Antibody substitutions against a DUF4754 family protein from Escherichia coli

The target sequence: MTRNYKEIVNQIIKAYSHRIAKLPEFIRIMETHSLMQGLNGLALAALAANDIDATIEINNLLLDIEKGGNIEPYNLEAA

The starting antibody Fv: VH: QVQLQESGPGLVKPSETLSLTCTVSGGSISSYRWTWIRQPPGKGLEWIGYIRRGGSTYYNPSLKSRVTISVDTSKSQFSLKLSSVTAADTAVYYCATWLSRTESGGKWTSVWGHGTTVTVSS VL: DIQMTQSPSSVSASVGDRVTITCRASQGIQILVAWYQQKPGKAPKLLIYAANILQSGVPSRFSGSGSGTDFTLTISSLQPEDFATYYCQQMKVFPLTFGQGTKVEIK

Computed backbone of the complex, before any changes:
Amino acid sequence: MTRNYKEIVNQIIKAYSHRIAKLPEFIRIMETHSLMQGLNGLALAALAANDIDATIEINNLLLDIEKGGNIEPYNLEAA
Amino acid sequence: QVQLQESGPGLVKPSETLSLTCTVSGGSISSYRWTWIRQPPGKGLEWIGYIRRGGSTYYNPSLKSRVTISVDTSKSQFSLKLSSVTAADTAVYYCATWLSRTESGGKWTSVWGHGTTVTVSS
Amino acid sequence: DIQMTQSPSSVSASVGDRVTITCRASQGIQILVAWYQQKPGKAPKLLIYAANILQSGVPSRFSGSGSGTDFTLTISSLQPEDFATYYCQQMKVFPLTFGQGTKVEIK
Repeated sequence: MTRNYKEIVNQIIKAYSHRIAKLPEFIRIMETHSLMQGLNGLALAALAANDIDATIEINNLLLDIEKGGNIEPYNLEAA
Repeated sequence: QVQLQESGPGLVKPSETLSLTCTVSGGSISSYRWTWIRQPPGKGLEWIGYIRRGGSTYYNPSLKSRVTISVDTSKSQFSLKLSSVTAADTAVYYCATWLSRTESGGKWTSVWGHGTTVTVSS
Repeated sequence: DIQMTQSPSSVSASVGDRVTITCRASQGIQILVAWYQQKPGKAPKLLIYAANILQSGVPSRFSGSGSGTDFTLTISSLQPEDFATYYCQQMKVFPLTFGQGTKVEIK
């Protein structure tokens, strides 16, 4: 996945993290749905651009989020 | 060069708990998903569940929460427990990891163990 | 759950034949489908991921196509080692379900 996609994903995660910072955990589920809608939109855009690596990686992130996994930004310095 | 190997008892009595371990050897696989799959005799593949690094799990609802999957990353092992088994749980059990997440791209890498036959019989 | 429906259930073919296997998802899964080959007594082997990307070491006579709900695995010229059972699997939504399988047999 290119650096540009990683940057966009990180901005989406950052906005989500700011929105939930003071929320009780059970309310965070509602915000998680909004995060997943945004990421699904990005995955569809990557598919339309024929960026298969980005499509796969964003959908892997969506699978992790669906199961309550940690939502951590990409490390941009490893690219 | 990376290999997965299932181990555990081949025979389990009805109502008892089936317990299997998968050992990862050879090189290293970077993966967020450690998976169990089974195949009853003469039938197709059934996805049992996964565990990712960090301990989060998802189990196939068809197994009615009889499943527990755990991982010990320091030992390169993960395990399956299936409680209250019946003859319907007789199958070849595979461990696998299918998804590789790398900083250079997200490619699917599928590594399967050789499978171990578990028979549920009195 | 997303159901994956394979067809045909079996095909009888000769060496050199073109074989086509289809898989239909009950919901849109983009390109998030994998194809596997399984020989008797062996674990499944990944052939294709992301609908059309060949796994390393897989012969070029294998190809995949499709997007959305309809996917195809094609063997352009069947070889003796290709007689096996083939499975599709969706990778979009848990549980990551498999198709029922398609057995390719010697005619």

The site was a largely helical surface of the target, with hydrophobic L44, L47, I52, I56 and L63, polar N40, N59 and N60, acidic D53, E57 and D64, and a loop from E66 to G69. Antibody residues are marked heavy or light and numbered sequentially along each chain; all others are the target's. Every structure and outcome here was computed, not measured. Each variant was compared with the baseline, the best design up to that point.

1. Heavy Y to K at position 32, T to A at 57 and T to R at 102 were predicted to destabilize the complex. The variant had no reliable placement. Only heavy T57 had reached the target, grazing K67, so the old contacts explained little.

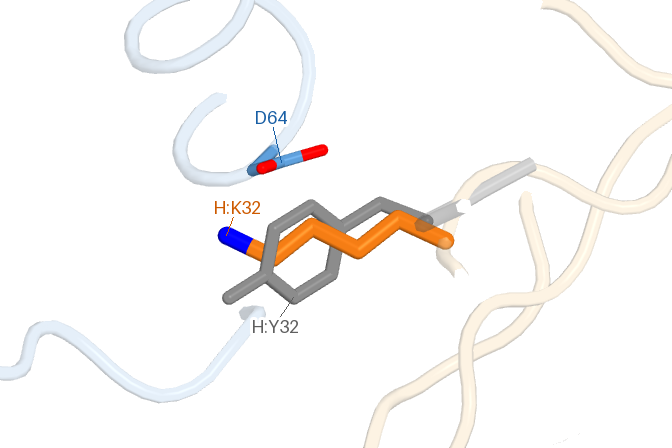
Heavy Y to K at position 32 near target D64, with the old side chain gray, the new one orange and the target blue. Each close-up shows one of several predicted models, with close polar atoms joined by dashes; the discussion ignores those that don't recur across predictions.

2. Heavy S to D at position 56 and G to V at 105, with light Y to I at 49, destabilized the modelled complex. No convincing pose emerged. Light Y49 had rested against I56, and losing its ring may have weakened that hydrophobic contact.

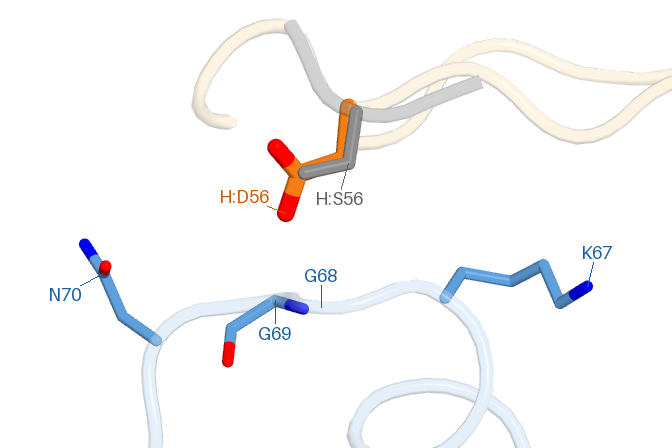
Heavy S to D at position 56, overlaid on the earlier pose, with target K67 to N70.

3. Heavy Y to V at position 32, R to K at 52 and R to T at 101 brought a predicted destabilization. The binding mode became uncertain. Heavy R52 had lain against D64, and heavy R101 had formed a salt bridge with E57, which neutral threonine could not reproduce.

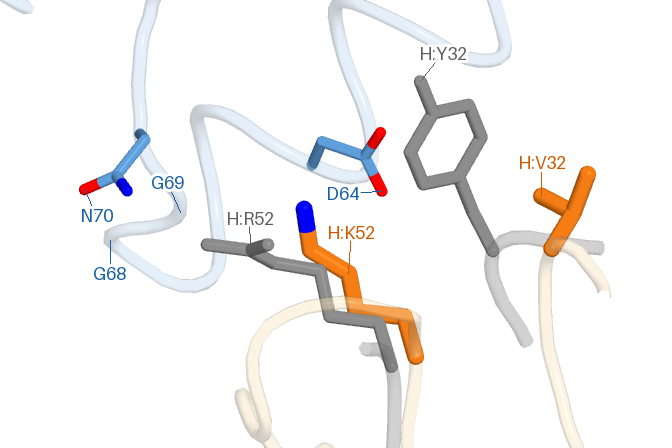
Heavy R to K at position 52 and Y to V at 32, overlaid on the earlier pose, with target D64 and G68 to N70.

4. With light Y to W at position 49 and F to Y at 94, the complex was predicted to be less stable. The old rings had met I56 and L63/K67, respectively. Both replacements were larger and perhaps fitted poorly, but no dependable structure showed this.

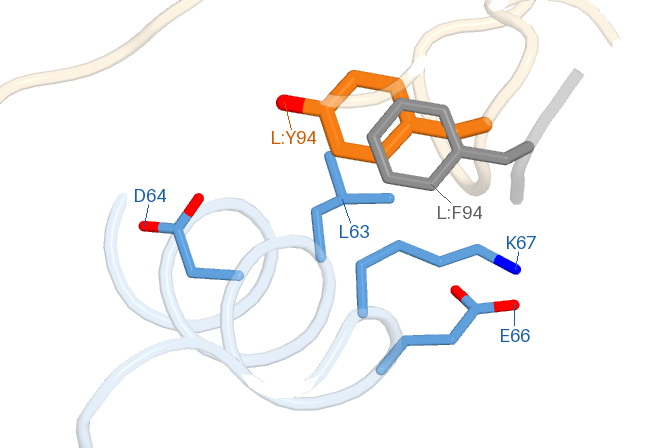
Light F to Y at position 94, with target L63, D64, E66 and K67.

5. Heavy R to Y at position 33, with light Y to F at 49 and F to T at 94, was also computed to destabilize the complex. Its placement was unresolved. Heavy R33 had leaned on N60 and paired with D64, so a complementary charge was removed, along with the ring covering L63.

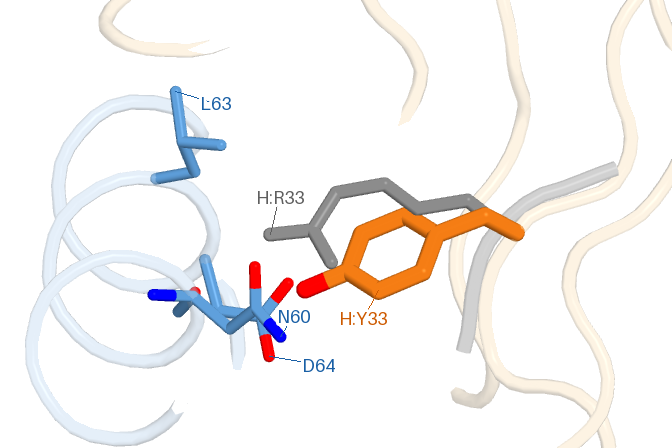
Heavy R to Y at position 33, overlaid on the earlier pose, with target N60, L63 and D64.

6. Heavy G to N at position 106, with light I to F at 31 and L to A at 32, lowered predicted stability. Again no pose was trustworthy. Light I31 had touched L47, and light L32 had covered I56 and N59, where alanine probably left a gap.

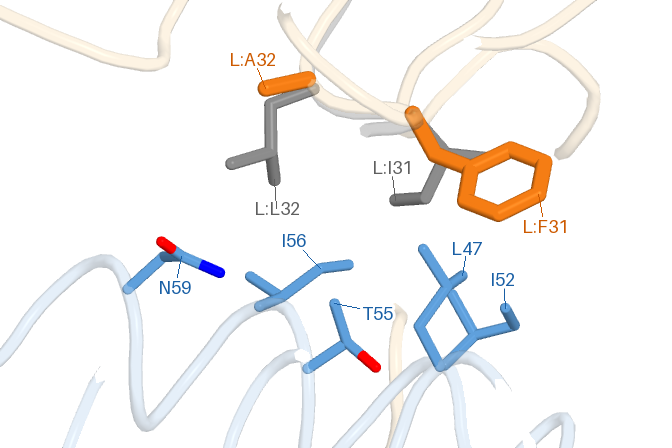
Light I to F at position 31 and L to A at 32, overlaid on the earlier pose, with target L47, I56 and N59.

7. Heavy Y to N at position 50 and S to Y at 56 were predicted to stabilize the complex and became the baseline. Heavy position 50 gave up a faint contact with L63, while the new tyrosine settled against G69, which serine had only brushed. Glycine leaves backbone exposed, plausibly suiting a flat ring. Elsewhere, heavy R52 gained a hydrogen bond to the D64 backbone, and light Q30 one to N40.

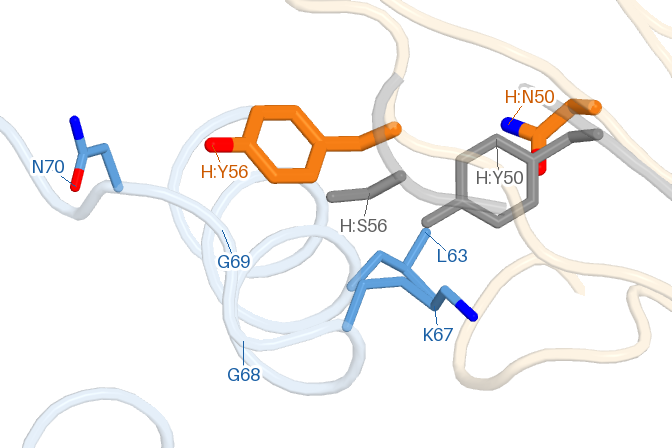
Heavy S to Y at position 56 and Y to N at 50, with target L63 and K67 to N70.

8. Light L to F at position 32 and M to Y at 91 strongly destabilized the predicted complex. Light L32 had fitted against I56 and N59, and light M91 had skimmed L63. The two rings may have crowded this arrangement, though the variant could not be placed reliably.

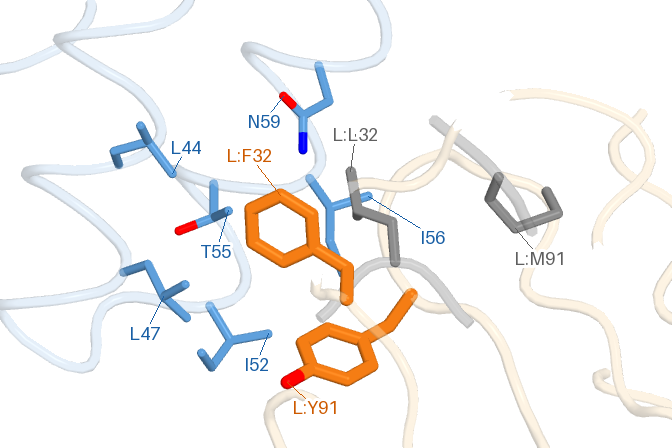
Light L to F at position 32 and M to Y at 91, with target T55, I56 and N59.

9. Heavy R to N at position 52, with light L to F at 32 and M to Y at 91, left predicted stability about unchanged, and the baseline stayed. The antibody adopted a different pose: heavy N52 lay loosely near D51 and D53 instead of D64, light F32 grazed L47 and N59, and light Y91 met I52. The heavy substitution thus offset the previous variant's penalty, but in another binding mode.

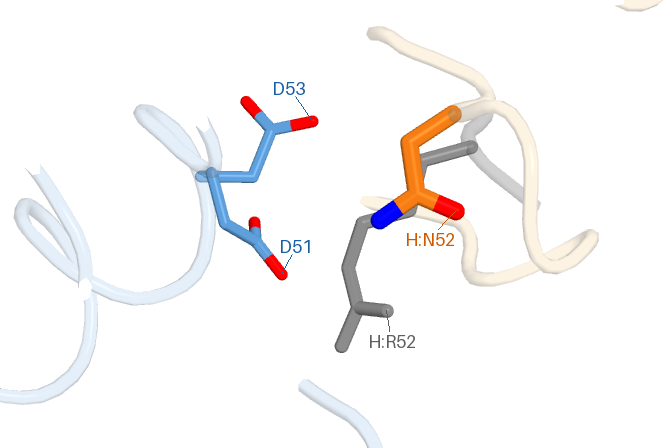
Heavy R to N at position 52, with the old binder overlaid on the new pose, near target D51 and D53.

10. Heavy R to H at position 52 and W to M at 108, with light L to W at 96, were predicted to destabilize the complex. Histidine hydrogen-bonded to D64 but lacked arginine's salt bridge and backbone bond. Heavy M108 still met I56, and light W96 still met L63, so keeping the same partners was not enough.

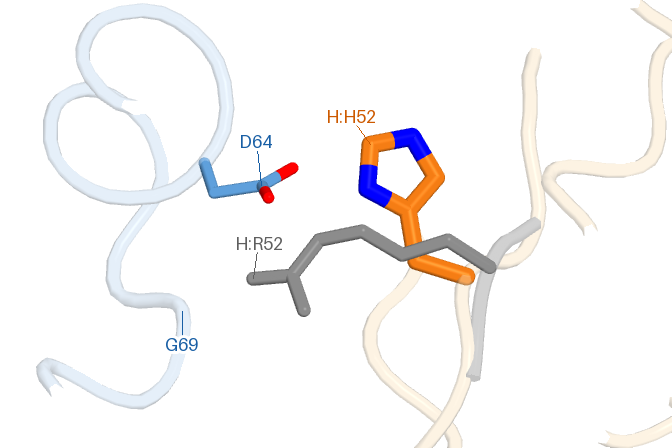
Heavy R to H at position 52, with target D64 and G69.

11. Heavy W to L at position 98, with light K to R at 92 and V to S at 93, stabilized the modelled complex and was carried forward. Light R92 kept lysine's hydrogen bonds to N40 and N59, light S93 brushed E66 as well as L63, and heavy position 98 remained out of contact. The gain may have been indirect: heavy R52 and S104 bonded to the backbones of N70 and M1, and heavy R101 regained its bridge to E57. Light Q30 lost its bond to N40, and light I31 its packing against T55.

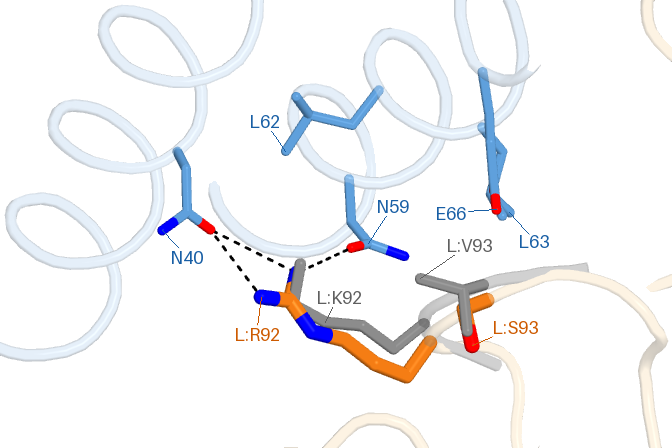
Light K to R at position 92 and V to S at 93, with target N40, N59, L63 and E66.

12. Heavy R to N at position 52, with light M to Y at 91 and F to L at 94, was predicted to stabilize the complex, giving a new baseline. Heavy N52 kept the bond to the D64 backbone but lost the N70 bond and the salt bridge; heavy R53 now paired with D64 instead. Light Y91 preserved a backbone bond to N59. Light L94 still covered L63 and added packing and a backbone bond with E66, perhaps because leucine allowed a closer approach. Heavy R33 gained a bond to N60 and heavy Y56 reached G68, while light I31 loosened from L47.

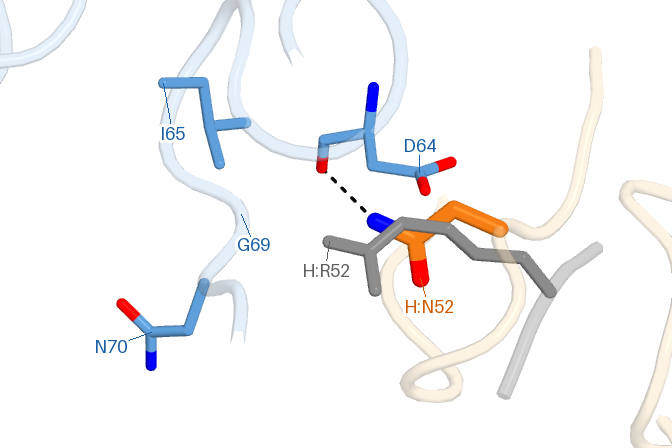
Heavy R to N at position 52, with target D64, G69 and N70.

13. Predicted stability fell with heavy R to T at position 53 and Y to H at 56. Histidine stayed against G68 and G69, moving its backbone partner from K67 to G68, but threonine lost the D64 salt bridge. Heavy R33 and N52 also shed hydrogen bonds, suggesting a loosened polar network that new packing at D53 and I56 did not repay.

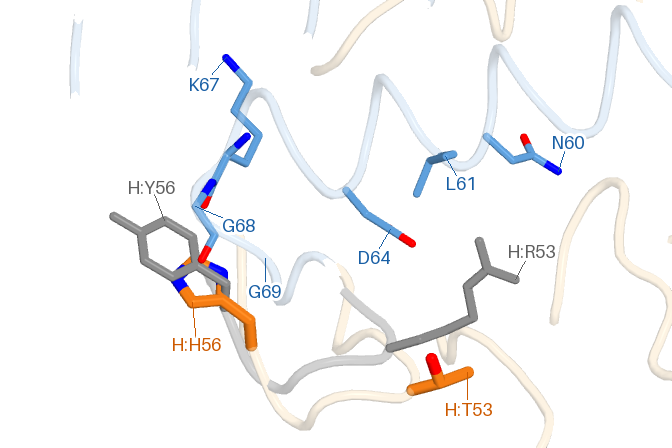
Heavy Y to H at position 56 and R to T at 53, with target D64 and K67 to G69.

14. Heavy R to I at position 101, with light I to L at 31 and L to D at 32, was predicted to destabilize the complex severely. No credible pose remained. Heavy R101 had bridged D53 and E57, and light L32 had covered I56 and N59. Removing charge at an acidic patch while adding it at a hydrophobic one were both likely liabilities.

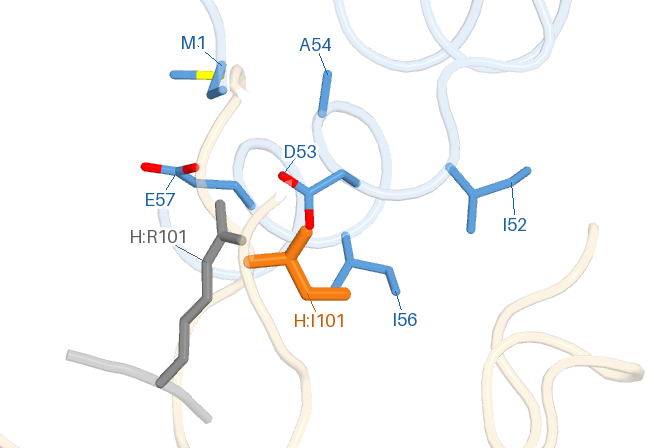
Heavy R to I at position 101, overlaid on the earlier pose, with target D53, I56 and E57.

15. Heavy L to S at position 99, with light R to S at 92 and L to F at 94, caused a large predicted destabilization. The antibody could not be positioned with confidence. Serine was probably too short to replace light R92 at N40 and N59. Backbone bonds from heavy L99 to N60 and light L94 to E66 may also have suffered.

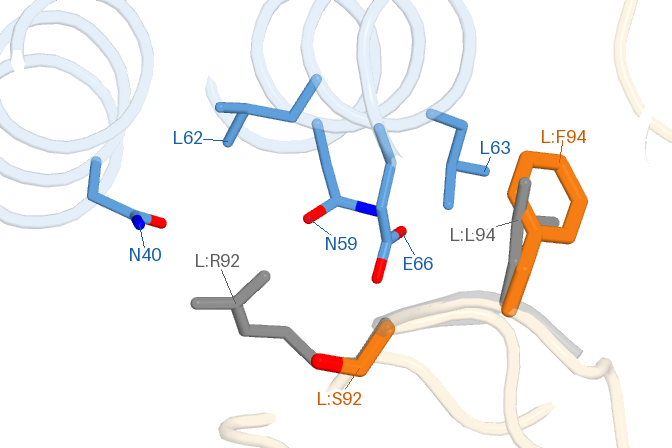
Light L to F at position 94 and R to S at 92, overlaid on the earlier pose, with target N40, N59, L63 and E66.

16. Heavy R to Y at both positions 33 and 101, with light L to E at 96, sharply destabilized the computed complex. Heavy Y33 merely rested on D64, without the salt bridge or bonds to N60, and heavy Y101 disengaged from D53 and E57. Light E96, like leucine, only skimmed L63. Backbone bonds to N60, D64 and E66 also disappeared. Neutral rings apparently could not replace arginines facing these acids.

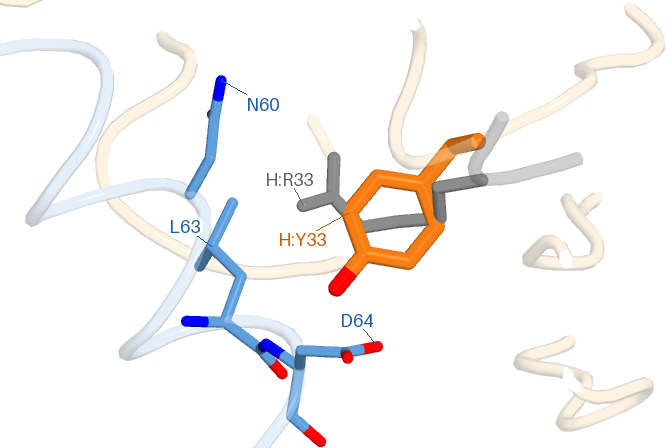
Heavy R to Y at position 33, with target N60, L63 and D64.

The best design was variant 12: VH: QVQLQESGPGLVKPSETLSLTCTVSGGSISSYRWTWIRQPPGKGLEWIGNINRGGYTYYNPSLKSRVTISVDTSKSQFSLKLSSVTAADTAVYYCATLLSRTESGGKWTSVWGHGTTVTVSS VL: DIQMTQSPSSVSASVGDRVTITCRASQGIQILVAWYQQKPGKAPKLLIYAANILQSGVPSRFSGSGSGTDFTLTISSLQPEDFATYYCQQYRSLPLTFGQGTKVEIK

It combined the substitutions of variants 7, 11 and 12. Its complex was predicted to be far more stable than the starting one, with moderate confidence in the interface.

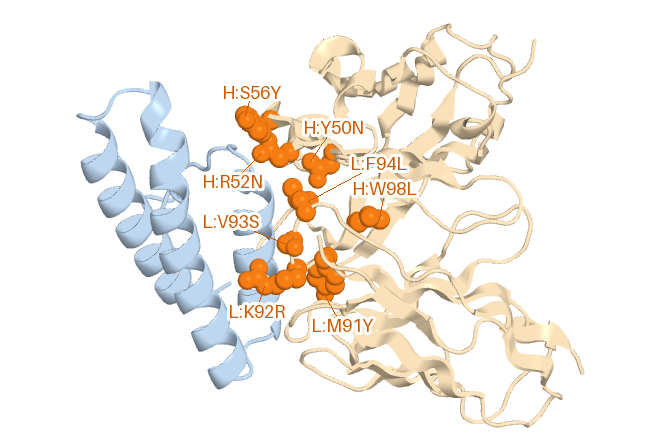
The final complex, with the target pale blue, the antibody pale orange and side chains differing from the start as orange spheres.

Because substitutions came in groups, preferences at single positions remained inferences. The predictions favored arginines facing the target's acids: heavy 33 and 53 at D64, and heavy 101 at D53 and E57. They favored hydrophobic cover for I56 from light L32, light Y49 and heavy W108, and leucine at light 94 against L63 and E66. A long hydrogen-bond donor at light 92 suited N40 and N59, asparagine at heavy 52 suited the D64 backbone, and tyrosine at heavy 56 suited the glycine loop. They disfavored variants that removed the charge at heavy 33, 53 or 101, shortened light 92, replaced light Y49, or put a small or acidic residue at light 32.